Designing a nanobody against a PA2169 family four-helix-bundle protein

The target is a PA2169 family four-helix-bundle protein from a Caldilineaceae bacterium: MTKSQSAPFPSTLGGETQAKDETAERTLATLIKLNNDSAGAYQMAADLLHDEEQVALCREFAAQHNRFSNELAQLQSKRGGFVPEIETMAGLVQEAWMNMHTWVSGDKEAILTECDRADELAIDYYREALNRSLPEEVKDLVQKQRKQLEAEHGRIHQVAAQAQS

The starting nanobody, numbered sequentially along its chain, is: QVQLQESGGGLVQAGGSLRLSCAASGSILSSSEVDWDRQAPGKQRELVATIDPLGVKFYADSVKGRFTISRDNAKNTVYLQMNSLKPEDTAVYYCNALRLRLGGPSERYWGQGTQVTVSS

Predicted structure:
């Protein structure tokens, strides 16, 4: 196995283009995993809720997160990057779902509050991604998805607040 | 102030193994992207491995298949298991953590480094 690019170019941290590409690969992989976790979270919420409008909203958002994950995975694959295996829910979104698992099924206030919190966490991941030095095509996709995610969050936040009254 | 501390470095013969630890003085690693970097004498620092809060792992091509990064949230520690060590792996190994914060700027924390020396 030929190892290490021993050319005169600097290490992975020394080249601007190479550093951007490696940062993009890691960033895309993280956002792919995040969106798969978020899609799973919204699908579980839809399974636990009883109000048909709330169920439909959660299914809409699960589909949106699946679409985000697919778009990111396509870009990552096009760029030759690693696409993570998506078998179980993990990370900060899983932490919110662990709270939900301790509640009685059908508790719409708790379920919707955890969805709202999961979206806040997802937005934080997108914000951090956009603070990185990314290739333009990656930044453009991430910015587009962030705007849609902020709209999603506004809608779930309003529904969660109404459930608490 | 949160501090990171590496341990587990030392002298080992080629083909041997070491496990590095990166321990935090506060409970921050579960919400952090944690990197292991290394710097050999006269060379630039390079990324070796990364684990993020979602469990997504990345490895430099030079260590893929030989090194494994992992996190134990209960011990607030990230590990780098280094197998099949080569003289080329000789370097000071550093951990650093980028903590993702809700509603605020992300914070980066650095360790002091631990020496790994692989003899022929």
């Amino acid at each position: 196995m030929t190892k290490s690019q021993s050319a005169p170019f600097p290490s992975t941290l020394g080249g601007e283009t190479q550093a951007k590409d490696e940062t993009a690969e890691r960033t895309l992989a993280t956002l792919i995993k995040l969106n798969n976790d978020s899609a799973g979270a919204y699908q579980m919420a839809a399974d636990l809720l009883h109000d048909e409008e709330q169920v439909a909203l959660c299914r809409e958002f699960a589909a949106q997160h699946n679409r985000f994950s697919n778009e990111l995975a396509q870009l990552q694959s096009k760029r030759g990057g690693f696409v993570p295996e998506i078998e179980t829910m993990a990370g900060l979104v899983q932490e919110a779902w662990m709270n939900m698992h301790t509640w009685v099924s059908g508790d719409k206030e708790a379920i919707l509050t955890e969805c709202d919190r999961a979206d806040e966490l997802a937005i934080d991941y997108y914000r951090e991604a956009l603070n990185r030095s990314l290739p333009e095509e990656v930044k453009d996709l991430v910015q587009k998805q962030r705007k849609q995610l902020e709209a999603e969050h506004g809608r779930i936040h309003q529904v969660a607040a109404q459930a608490q009254s | 102030q949160v501090q990171l501390q590496e341990s587990g470095g030392g002298l080992v013969q080629a083909g041997g193994s070491l496990r590095l630890s990166c321990a935090a003085s506060g409970s921050i690693l579960s919400s952090s992207e944690v990197d292991w970097d290394r710097q050999a004498p006269g060379k630039q620092r390079e990324l070796v491995a990364t684990i993020d809060p979602l469990g997504v792992k990345f490895y430099a091509d030079s260590v893929k298949g030989r090194f494994t990064i992992s996190r134990d949230n209960a011990k607030n520690t990230v590990y780098l298991q280094m197998n099949s060590l080569k003289p080329e792996d000789t370097a000071v190994y550093y951990c650093n953590a980028l903590r993702l914060r809700l509603g605020g700027p992300s914070e980066r924390y650095w360790g002091q480094g631990t020496q790994v020396t692989v003899s022929s």

All structures and outcomes described here are model predictions, and none comes from an experiment.

What happens in the first round, when the nanobody receives L54F in CDR2 and L102I in CDR3? Predicted affinity is essentially unchanged, so the starting sequence remains the working design. F54 keeps the leucine's contacts with target T30, K33, L34 and Y125 and adds D37. As the pose shifts, I102 gives up packing on target L121 and D124 for packing on E120, and its backbone and that of binder G103 hydrogen-bond to D124. Contacts are rearranged without a net benefit.

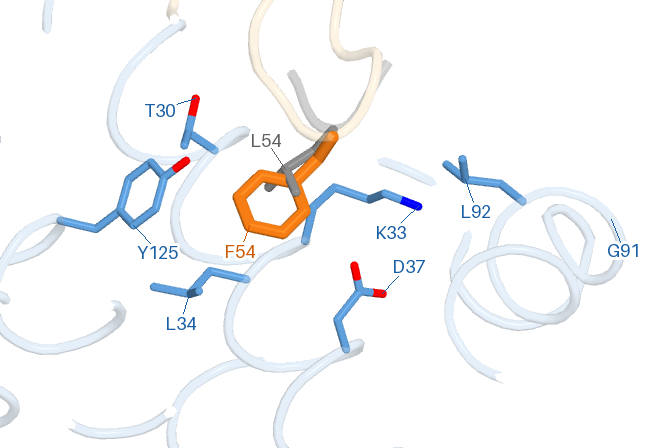
L54F beside target T30, K33, L34, D37 and Y125, with the old side chain gray, the new one orange and target residues blue. Each close-up shows one of several predicted models, with close polar atoms joined by dashes; the text follows the consensus of the predictions, so the two can differ.

How does the pair L98Y and L102F, both in CDR3, fare? It is expected to enhance affinity, and both mutations enter the working design. L102 lay against target L121 and D124, whereas F102 covers D124, Y125 and E128, a helical surface that may suit a broad, flat ring. Y98 only grazes target E128, where leucine had packed. In the shifted pose, binder T50 gains a hydrogen bond to target R26, while binder S106 loses its bond to E128. Neither mutation can be credited alone.

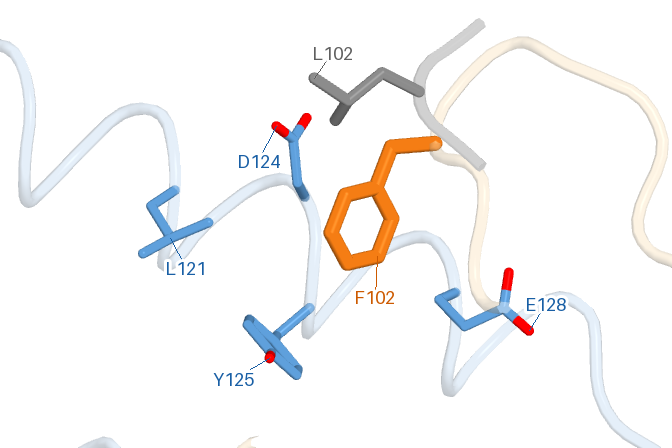
L102F with target L121, D124, Y125 and E128, the old binder overlaid on the new pose.

What follows from V56I in CDR2 together with F102I? The pair is expected to reduce affinity sharply and is dropped. V56 had rested on target A29 and K33, and F102 on D124, Y125 and E128, but the variant cannot be placed reliably on the target. Crowding at 56 or loss of the ring at 102 could be responsible. Isoleucine at 102 was tolerated in the first round, though in a different setting.

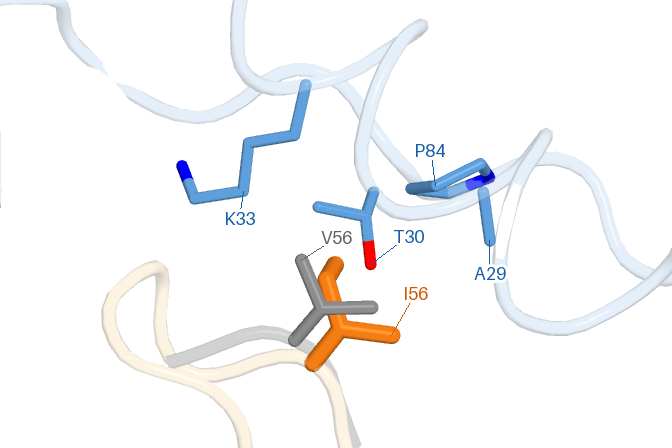
V56I near target A29, T30, K33 and P84.

Suppose the next round brings E33Y in CDR1 and L54Y in CDR2: what then? A large reduction in affinity is predicted, and neither is kept. Binder E33 had formed salt bridges with target R26 and R132, and binder L54 had packed against target L34 and Y125. No dependable pose emerges. Losing the charge that pairs with two arginines is a plausible cause, although the tyrosine at 54 may contribute.

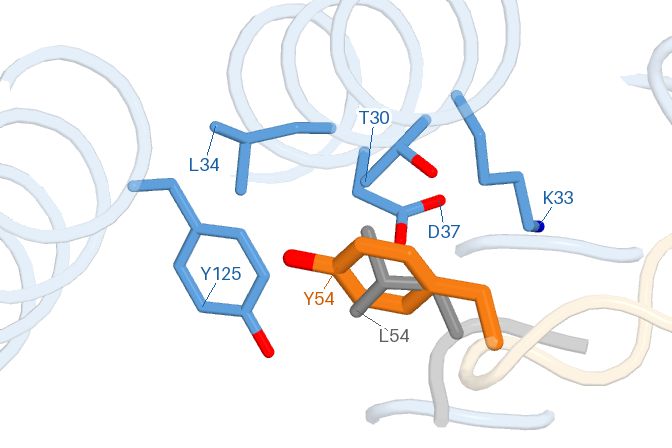
L54Y near target T30, K33, L34, D37 and Y125.

What is the effect of G55D in CDR2 with P105V in CDR3? Together they are expected to enhance affinity, and the working design takes both. Neither original residue had a steady contact with the target. Afterwards, in a shifted pose, D55 merely brushes target A90 and V105 still has no lasting partner. The contacts do not explain the gain, though replacing a glycine and a proline could alter the shapes the loops prefer.

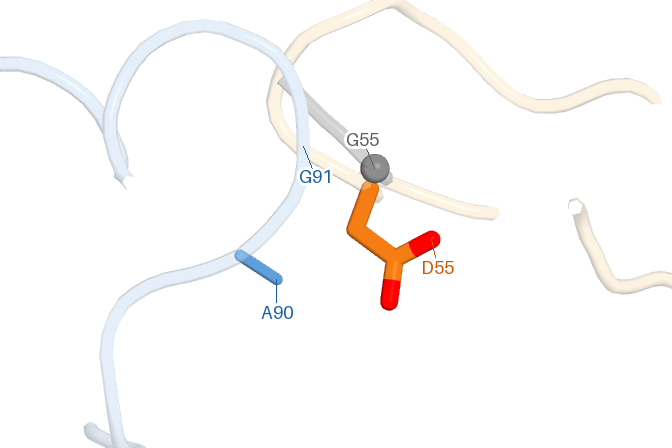
G55D beside target A90 and G91.

How does the design respond to R108Q in CDR3? Modelled affinity falls steeply, so arginine stays. R108 had no persistent target contact, yet the glutamine variant has no trustworthy pose. The interface offers no explanation; an indirect effect on the loop or on overall charge is possible.

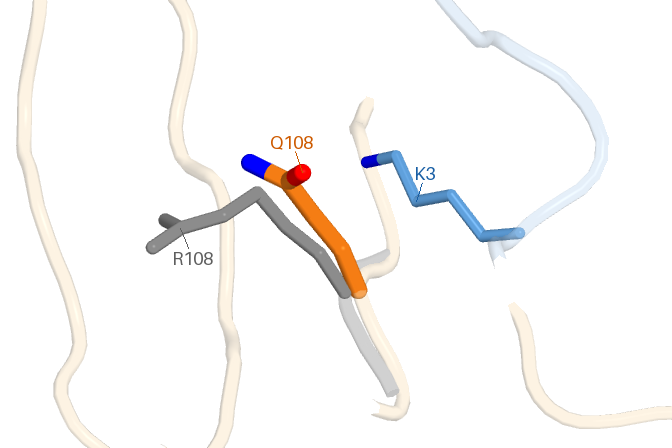
R108Q near target K3, the variant overlaid on the earlier design's pose.

What does F58Y, which adds a hydroxyl in CDR2, do? It is expected to reduce affinity greatly and is set aside. F58 packed against target E25, R26, A29 and F82, while Y58 only skims E25 and F82. The pose moves, bringing binder L47 onto target R26 and binder L54 onto target L92, but R26 loses its salt bridge with binder E33 and its hydrogen bond with binder T50. The site seems to accommodate the longer, more polar ring poorly.

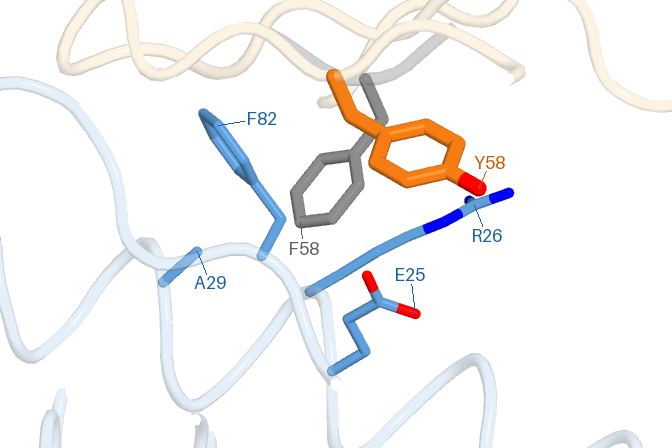
F58Y with target E25, R26, A29 and F82.

And what does the same substitution do in CDR3, as F102Y? Here too the prediction is a severe loss of affinity, and phenylalanine is retained. Its packing on target D124, Y125 and E128 gives way to an uncertain pose. The hydroxyl is the only difference, which suggests that it lacks either room or a suitable hydrogen-bonding partner.

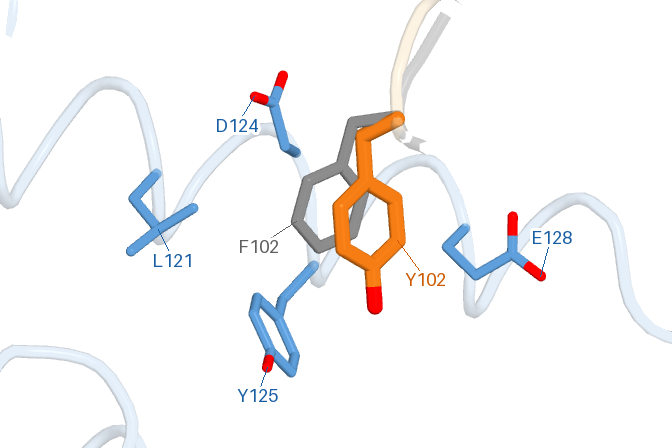
F102Y near target L121, D124, Y125 and E128.

Where does S106N in CDR3 lead? This mutation is expected to enhance affinity and joins the working design. S106 was by now hardly in contact with target E128, whereas N106 hydrogen-bonds to it. The longer side chain, with its amide donor, probably reaches the carboxylate more easily. The gain comes even though the pose shifts and binder F102 stops packing on E128.

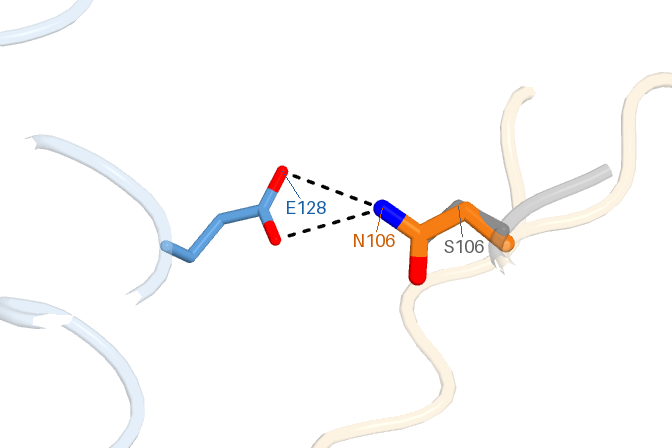
S106N with target E128, the old binder overlaid on the new pose.

What comes of D52S in CDR2? Affinity is expected to drop substantially, so aspartate remains. D52 hydrogen-bonded to target T30, but S52 scarcely reaches it, and the pose changes. Serine is shorter and uncharged, and apparently cannot replace the carboxylate as a partner for the threonine hydroxyl.

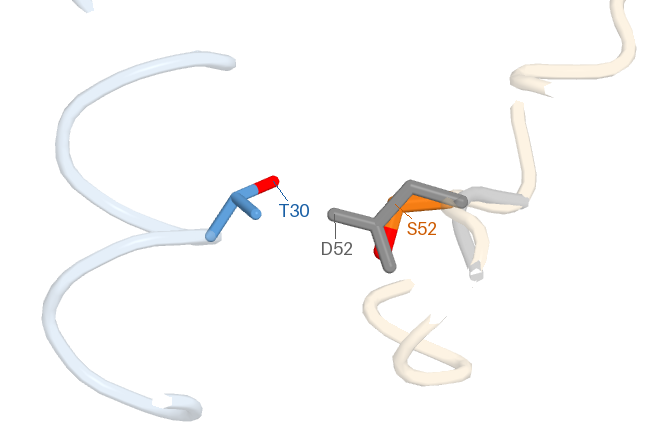
D52S with target T30, the old binder overlaid on the new pose.

How do two CDR2 mutations, T50Q and K57Y, perform together? They are expected to reduce affinity markedly and are discarded. T50 both packed on target R26 and hydrogen-bonded to it, while K57 had only a glancing contact with target F82. The variant finds no convincing pose. A longer glutamine might disturb the fit around R26, but this round cannot separate that from the effect of Y57.

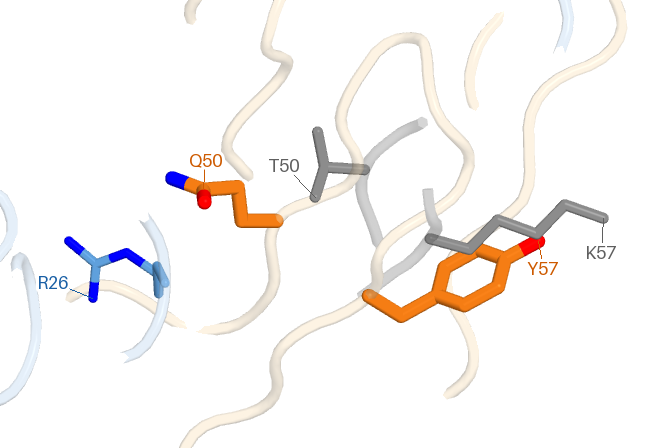
The T50Q and K57Y variant near target R26.

What if CDR2 receives P53Y? The computed result is a major reduction in affinity, and the working design is unchanged. P53 made only light contact with target Y125, and with tyrosine in its place the pose is unresolved. The large ring may not fit, or the loop may depend on proline's constrained backbone.

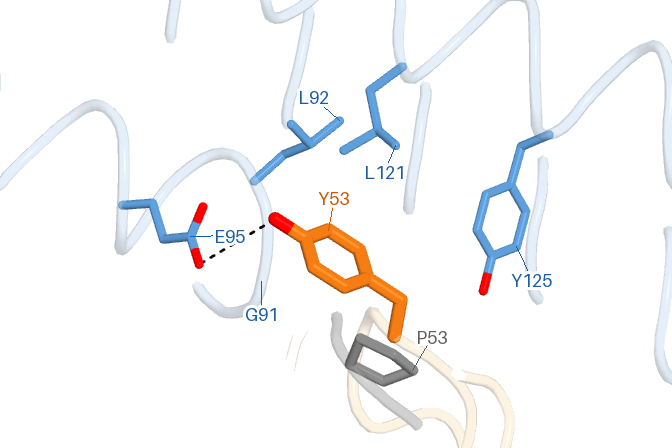
P53Y near target G91, L92, E95, L121 and Y125.

What does N106K in CDR3 bring? It is expected to reduce affinity by a wide margin, so asparagine is kept. The hydrogen bond from N106 to target E128 is replaced by no reliable arrangement at all. Lysine could in principle pair with glutamate, but the ranking of asparagine above both serine and lysine suggests that length and geometry matter more here than opposite charge.

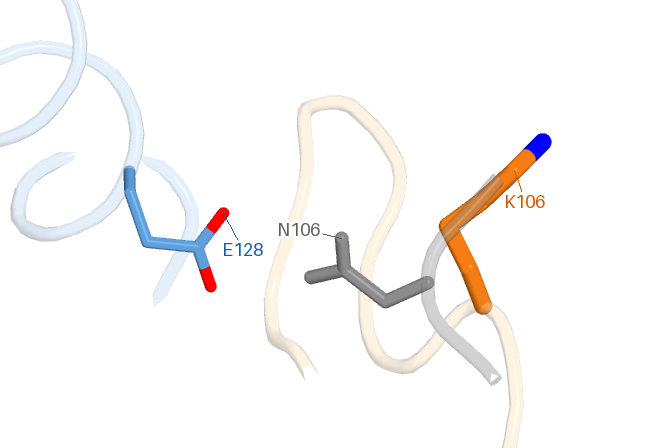
N106K near target E128, the variant overlaid on the earlier design's pose.

How does P53G in CDR2 turn out? Predicted affinity is much lower, and proline stays. G53 grazes target Y125 just as proline did, but the pose shifts. Target R26 loses its salt bridge with binder D35 and its packing with binder T50, and binder F102 comes off Y125. Since both a larger and a smaller residue fare badly, proline probably serves to hold the loop in shape.

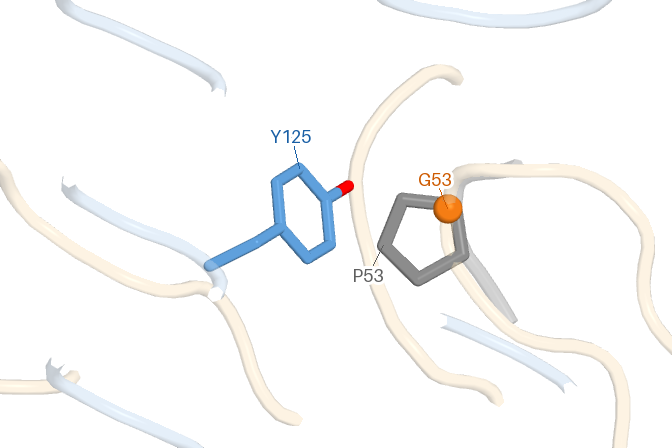
P53G beside target Y125.

What is the consequence of D35W in CDR1? A strong reduction in affinity is expected, and the mutation is not adopted. D35 formed a salt bridge with target R26, and the tryptophan variant has no well-defined pose. Removing a negative charge and adding a bulky ring beside that arginine could each be harmful.

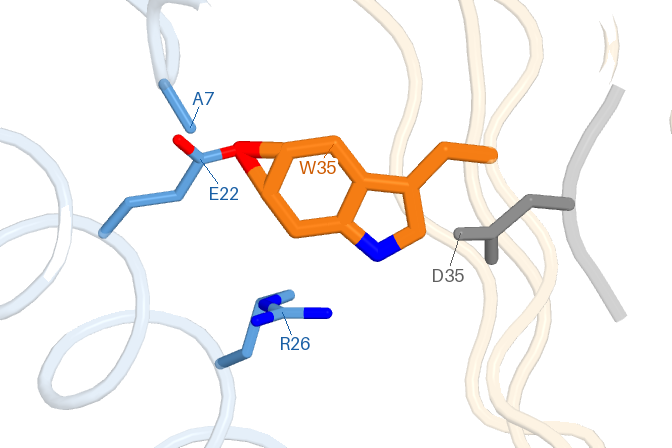
D35W near target A7, E22 and R26.

What happens with F58L in CDR2? Leucine is expected to enhance affinity and becomes part of the working design. It preserves the packing on target E25, R26 and F82 and gives up A29. No new contact accounts for the gain, but the order of leucine, then phenylalanine, then tyrosine suggests that this site prefers a compact nonpolar side chain.

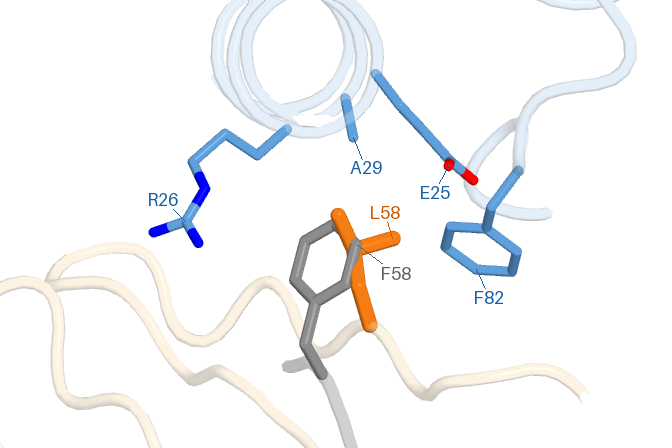
F58L with target E25, R26, A29 and F82.

The best design overall carries G55D, F58L, L98Y, L102F, P105V and S106N. It has a confidently modelled interface and is expected to bind far more strongly than the start: QVQLQESGGGLVQAGGSLRLSCAASGSILSSSEVDWDRQAPGKQRELVATIDPLDVKLYADSVKGRFTISRDNAKNTVYLQMNSLKPEDTAVYYCNAYRLRFGGVNERYWGQGTQVTVSS

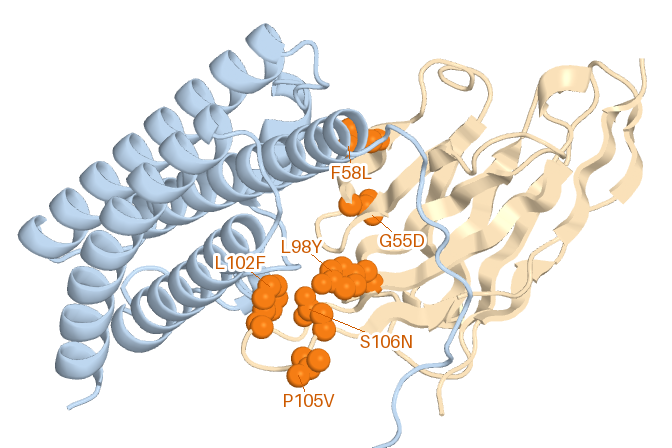
The final complex, with the target pale blue, the binder pale orange and side chains that differ from the start as orange spheres.

The predictions favor a binder that meets the target's arginines with acidic side chains: binder E33 pairs with R26 and R132, and binder D35 with R26. They also favor two well-placed hydrogen bonds, from aspartate at 52 to target T30 and from asparagine at 106 to target E128.

Nonpolar residues supply the packing. Binder L54 sits on target L34 and Y125, V56 on A29 and K33, and L58 on E25, R26 and F82. Binder L100 rests on target E128, F102 on D124 and Y125, and framework W110 on A7 and F9. Binder P53 and R108 are favored despite having little direct contact.

The predictions argue against tyrosine at binder position 58 or 102, serine at 52, lysine at 106, tryptophan at 35, tyrosine or glycine at 53, and glutamine at 108. The pairs V56I with F102I, E33Y with L54Y, and T50Q with K57Y are also disfavored, although their members' separate effects remain unknown.